# Antibody substitutions against the exodeoxyribonuclease 7 small subunit

The target is the small subunit of exodeoxyribonuclease 7 from Eubacteriales, part of an enzyme that degrades single-stranded DNA.

Target sequence: MPKSKEPEMTYEAAMTELRQTVAKLSEGKATLDESLKLYERGIELVGICEKRLNEVTARIEAVNKANGTTDPLNISETGV

The site spans the target's helical residues A13, T16, E17, R19, Q20, A23, K24, E27, E34, K37, L38 and R41, and its loop residues E6, P7, M9, K29 and A30. The binder is an antibody Fv.

Starting design: VH: QVQLQESGAEVMKPGASVKISCKATGYTFTRYWTEWVKQRPGHGLEWIGEIDLKLDLTYYNEKFKGKATFTADTSSNTAYMQLSSLTSEDSAVYYCARLFDDDDYWGQGTTLTVSS VL: DIELTQSPATLSVTPGDSVSLSCRASQSISRSLHWYQQKSHESPRLLIKYTTQSASGIPSRFSGSGSGTDFTLSINSVETEDFGMYFCQQQHLSTITFGGGTKLEIK

Here is the predicted structure of the unmutated complex.
Amino acid sequence: MPKSKEPEMTYEAAMTELRQTVAKLSEGKATLDESLKLYERGIELVGICEKRLNEVTARIEAVNKANGTTDPLNISETGV
Amino acid sequence: QVQLQESGAEVMKPGASVKISCKATGYTFTRYWTEWVKQRPGHGLEWIGEIDLKLDLTYYNEKFKGKATFTADTSSNTAYMQLSSLTSEDSAVYYCARLFDDDDYWGQGTTLTVSS
Amino acid sequence: DIELTQSPATLSVTPGDSVSLSCRASQSISRSLHWYQQKSHESPRLLIKYTTQSASGIPSRFSGSGSGTDFTLSINSVETEDFGMYFCQQQHLSTITFGGGTKLEIK
């Protein structure tokens, strides 16, 4: 039951909603109260996007270390 | 299990109003938005708009502003769409849906027939 | 609004044929393009999300490609259960739009 209150958004879903949120703000039709809600949601979505990007960066770094240990040509190019 | 259950078929006269319901089960209704989609034979799918219950906001396709009005009852997990000033062009199947993200969920469709 | 143009409107094929369905956007929508199947008297069903990602339970004969403005749904070796309507859908900005659809029918 707790899972239903904490959905895990993918990067694509978060970016899609962020673009939609920014578009709604940019149209200039939102009231001040509506704009505040949209802005606060946008900040939350930026945080989700950053979290997902950090996870991807960590995974790329892990793959690069594996490639460095299995590819002699790449080892010589990295110099370490 | 996620399910969207719509109200039954409607037969209406021109100029009347109708209210279609969409009961959500299997997810936290107030954390998501509900989309409304119109389908006429030979015209494909048209997005009418959405209600975002997390932000308490509604958004309409310009073509349906003044035609459609979205509301919801969070105590019964039910979204509503009212269509006003009905004409024969409003004869269609109407879906509620929770679109995109990982999976899509659609109501079974509500057939509206507007005839004189 | 972002318009989606699907072609062809109708595609008549024999089971076993491989086909491609086109969807073109009036402006760049990046990869925010989804494909739906709709069989007679049924609700739409998601096939492909974000241009290339299969939805849950979708057979591998369905695949998507493209970016920006030009998108393709490919069906390898059409089966009899595949006949029906196919729609593309975008959600790039503040509105959702659907393409006009491609009918896949038996030749």

All structures and binding effects here are predicted, not measured. Each variant is compared with the template, the best design so far. Numbering is sequential along each chain; binder residues are marked VH or VL, and unmarked residues are the target's.

## CDR-L2 and surrounding loops

Problem: What happens with Y to L at VH position 59 and Y to K at VL position 50?

Solution: The variant comes out far behind in the prediction. In the template, VH Y59 rests against K24 and VL Y50 against E12. With both rings gone, no reliable pose emerges, and neither substitution can be blamed alone.

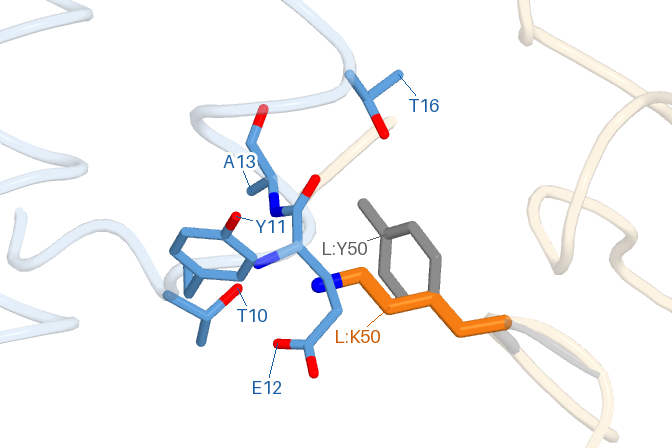
VL Y to K at position 50, overlaid on the earlier pose near target E12, A13 and T16, with the old side chain gray, the new one orange and target residues blue. Here and below, any dashes link polar atoms that lie close in one sampled model; some don't hold up in repeat predictions, and the text doesn't count them.

Problem: How does T to A at VH position 28 fare alongside Y to H at VL position 50?

Solution: The prediction puts it about level with the template, which stays. Neither residue at VH 28 holds a steady contact. VL H50 grazes T16 where tyrosine packed on E12, and VL Q91 loses its packing on T16. A smaller ring seems tolerable in this pairing.

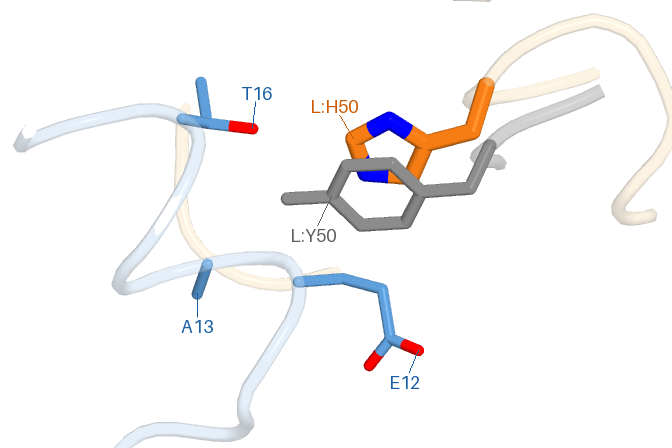
VL Y to H at position 50, with target E12, A13 and T16.

Problem: What follows from R to K at VH position 31 with S to L at VL position 94?

Solution: This pair falls far behind in the prediction. VH R31 only brushes E6 and P7, while VL S94 lies against K24 and hydrogen-bonds to E27. The variant cannot be placed with confidence. Leucine lacks serine's hydroxyl, a plausible cause, though the substitutions are not separated.

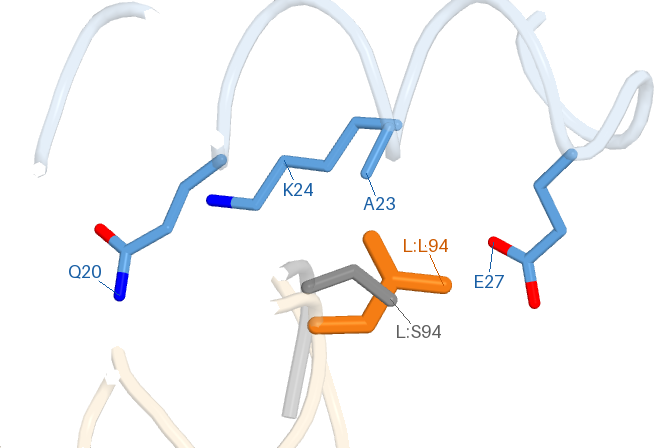
VL S to L at position 94, with target A23, K24 and E27.

Problem: What does Q to H at VL position 53 do?

Solution: It comes out behind in the prediction. Both side chains make only glancing contact with E12, so the contacts leave the loss unexplained.

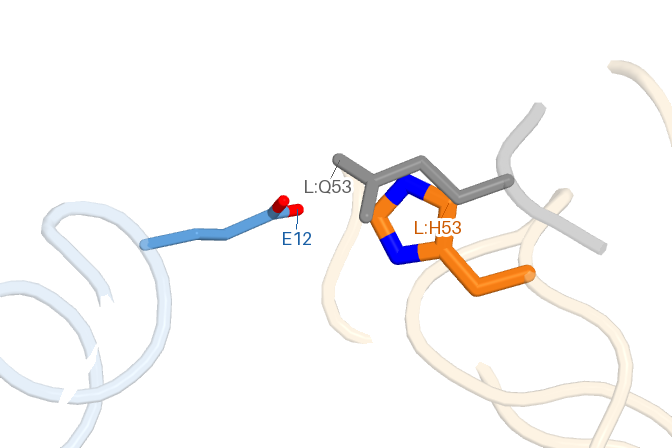
VL Q to H at position 53, with target E12.

## CDR-L3 and CDR-H1

Problem: How does H to Y at VL position 92 compare?

Solution: It comes out ahead in the prediction and becomes the template. Both rings pack on R19, but tyrosine may offer the long arginine side chain a broader surface. Elsewhere, VH F100 gains packing on A13 and VL Q91 loses it on T16, so a small resettling could also contribute.

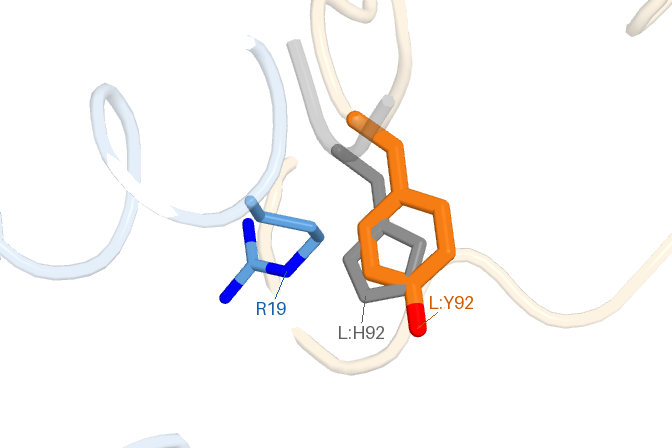
VL H to Y at position 92, with target R19.

Problem: What about R to P at VH position 31 together with Y to T at VL position 92?

Solution: The prediction leaves this variant far behind, without a dependable pose. In the current template, VH R31 packs on E6 and forms a salt bridge with it, while VL Y92 leans on R19. Proline removes the charge and constrains the backbone, and threonine removes the ring; either could matter.

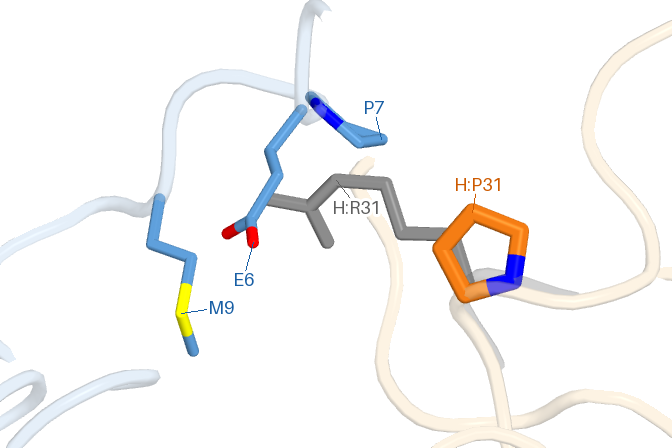
VH R to P at position 31, with target E6, P7 and M9.

Problem: How does R to N at VH position 31 fare alone?

Solution: Asparagine comes out behind in the prediction. Short and neutral, it keeps no steady contact where arginine paired with E6. The VH K54 salt bridge to E17 and the VH F100 packing on A13 also disappear, suggesting that arginine helps steady its neighbours.

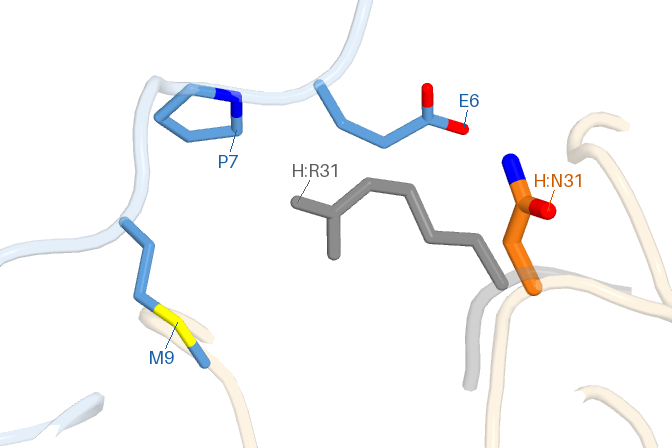
VH R to N at position 31, with target E6, P7 and M9.

Problem: What results from Y to F at VL position 92 with L to R at VL position 93?

Solution: Together they land far behind in the prediction. VL F92 still packs on R19, but VL R93 only skims Q20 and A23, where leucine packed on R19 and A23. VH F100 shifts from M9, A13 and E17 to Q20. A positive charge near R19 may be unwelcome, although the missing hydroxyl could also count.

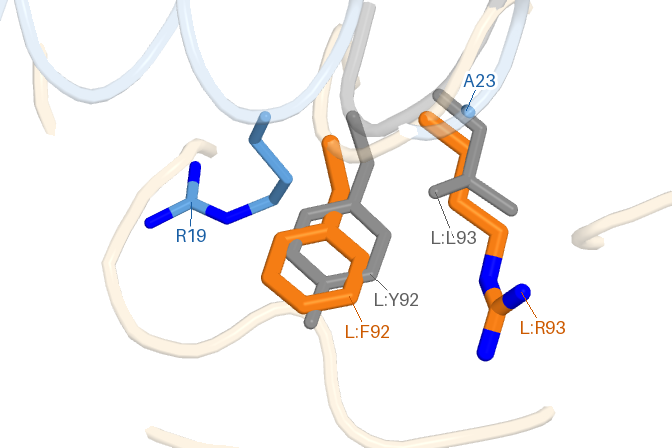
VL L to R at position 93 and Y to F at position 92, with target R19 and A23.

Problem: What does L to S at VL position 93 bring?

Solution: Serine comes out ahead in the prediction and is carried forward. Packing on R19 and A23 gives way to a backbone hydrogen bond with Q20 and a hydrogen bond with E27. VH W33 and VL Q91 gain packing on Q20, and VL S94 adds a backbone bond to E27, though VH F100 leaves M9, A13 and E17. A small polar residue probably lets the loop settle closer to the helix.

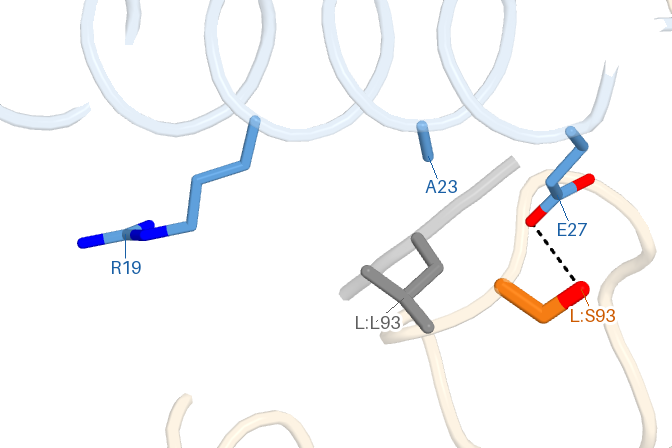
VL L to S at position 93, with target R19, A23 and E27.

## CDR-H3 and its neighbours

Problem: How do F to H at VH position 100 and Y to M at VL position 92 fare together?

Solution: They come out far behind in the prediction. VH H100 hydrogen-bonds to Q20, whereas phenylalanine just touched T16. VL M92 packs on R19, whereas tyrosine in this template grazes Q20 and A23. These apparent gains accompany the loss of VL Y50's hydrogen bond to T16, which may be part of the cost.

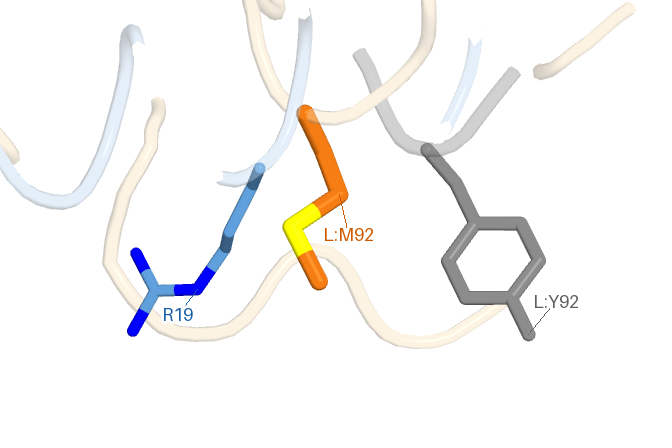
VL Y to M at position 92, with target R19.

Problem: What is the effect of F to D at VH position 100?

Solution: The prediction places it far behind. The light touch on T16 vanishes and the pose shifts: VH W33 leaves Q20, VH K54 stops packing on R41, and VH K65 approaches the like-charged K29. Phenylalanine may support the loop's shape, and another acid beside VH D101 and VH D102 may disturb it.

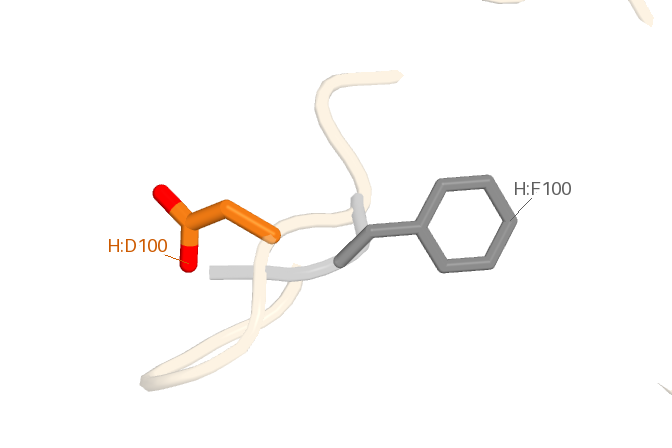
VH F to D at position 100, with the old binder overlaid on the new pose and no target residue near enough to draw.

Problem: How does D to G at VH position 101 compare?

Solution: Glycine comes out far behind in the prediction. Both residues scarcely reach A13, and the variant even gains packing on T10, T16 and K37. The contacts do not explain this; extra loop flexibility is one possibility.

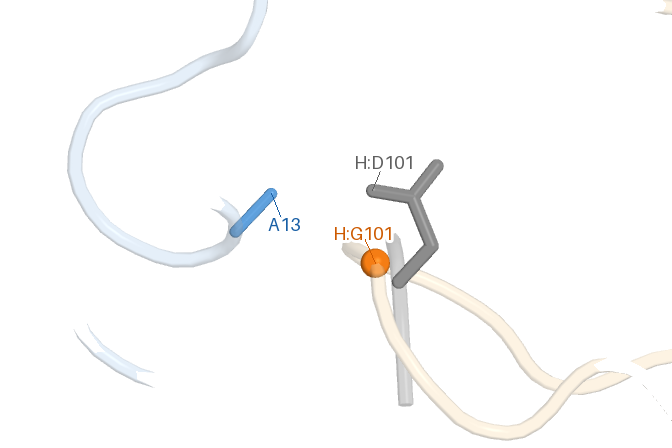
VH D to G at position 101, with target A13.

## CDR-H2 and adjoining loops

Problem: What happens when L to K at VH position 57 accompanies D to G at VH position 101?

Solution: The combination is far behind in the prediction, with no trustworthy pose. VH L57 packs on E34, K37 and L38, a patch that may suit a nonpolar side chain better than lysine. However, the glycine substitution near A13 is costly alone, so lysine's share is unknown.

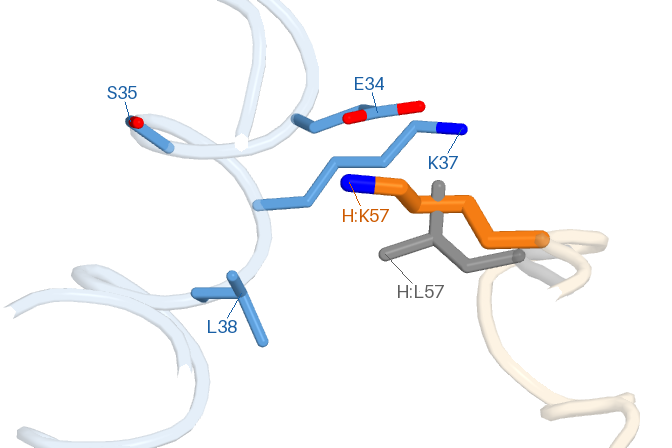
VH L to K at position 57, overlaid on the earlier pose near target E34, K37 and L38.

Problem: What does Y to R at VH position 27 change?

Solution: It drops behind in the prediction. Neither residue steadily contacts the target, yet the pose moves. VH Y59 gains contact with E27, while VH R31 loses packing on E6 and VH W33 on E17 and Q20. Tyrosine may brace CDR-H1 from within.

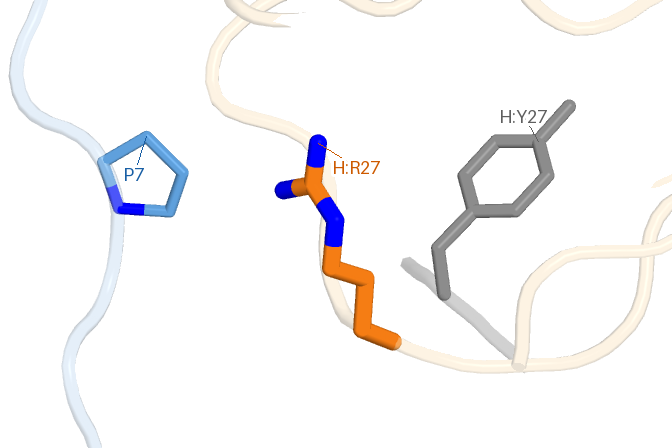
VH Y to R at position 27, with the old binder overlaid on the new pose near target P7.

Problem: How does K to R at VH position 54 fare?

Solution: It comes out roughly even in the prediction, and the template keeps lysine. Both residues pack on R41 despite sharing its charge. Arginine lacks the salt bridge to E17, so that bridge appears dispensable here.

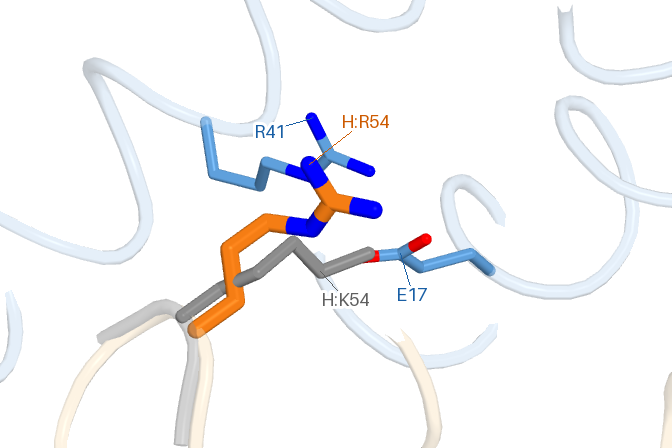
VH K to R at position 54, with target E17 and R41.

Problem: What comes of Y to W at VH position 59 with Q to H at VL position 91?

Solution: This variant comes out ahead in the prediction and becomes the template. VH W59 keeps tyrosine's packing on K24 and extends it to A30, E34 and L38. VL H91, like glutamine, packs on Q20 and makes a backbone hydrogen bond with it. The larger ring is a plausible source of the gain, but neither substitution is tested alone.

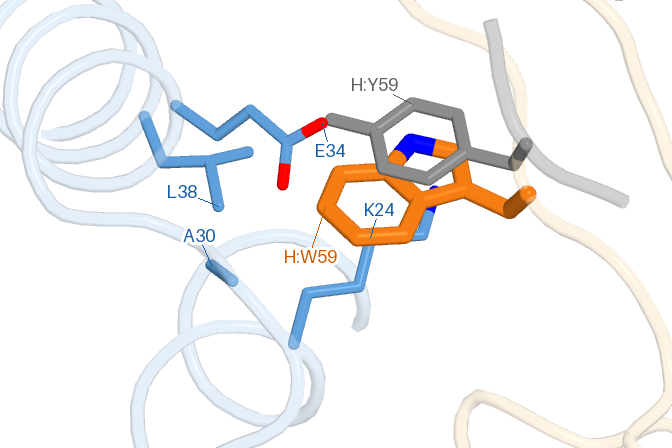
VH Y to W at position 59, with target K24, A30, E34 and L38.

## The whole interface

The best design carries Y to W at VH position 59 and, in VL, Q to H at position 91, H to Y at position 92 and L to S at position 93. It comes out far ahead of the start in the prediction, with a confidently modelled interface.

Final design: VH: QVQLQESGAEVMKPGASVKISCKATGYTFTRYWTEWVKQRPGHGLEWIGEIDLKLDLTWYNEKFKGKATFTADTSSNTAYMQLSSLTSEDSAVYYCARLFDDDDYWGQGTTLTVSS VL: DIELTQSPATLSVTPGDSVSLSCRASQSISRSLHWYQQKSHESPRLLIKYTTQSASGIPSRFSGSGSGTDFTLSINSVETEDFGMYFCQQHYSSTITFGGGTKLEIK

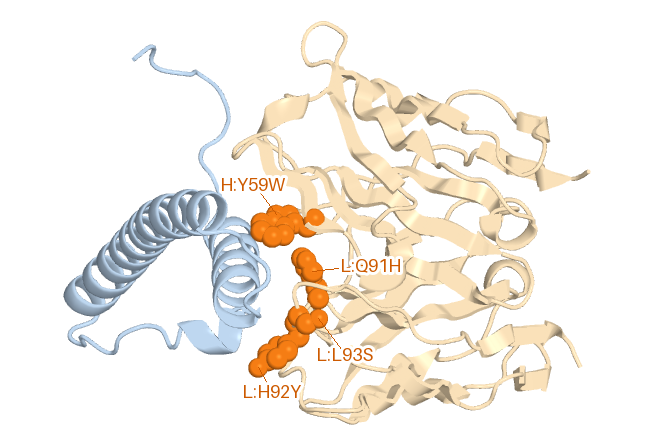
The final complex, with the target pale blue, the binder pale orange and side chains that differ from the start as orange spheres.

The predictions favor a design with broad packing in CDR-H2: VH W59 across K24, A30, E34 and L38, VH L57 on E34, K37 and L38, and VH L55 against R41. Around Q20 they favor rings at VH 33 and VL 91, with small polar serines at VL 93 and 94 bonding to Q20 and E27. Tyrosine is preferred to histidine at VL 92, and VL Y50 hydrogen-bonds to T16 and R19. Complementary charges pair VH R31 with E6 and VH E50 with K24, while VH 54 accepts lysine or arginine.

The predictions argue against asparagine at VH 31 and histidine at VL 53; evidence against arginine at VL 93 and leucine at VL 94 comes only from paired substitutions. They also favor keeping VH Y27, VH F100 and VH D101, where every replacement tried comes out behind even though these residues make little or no contact with the target.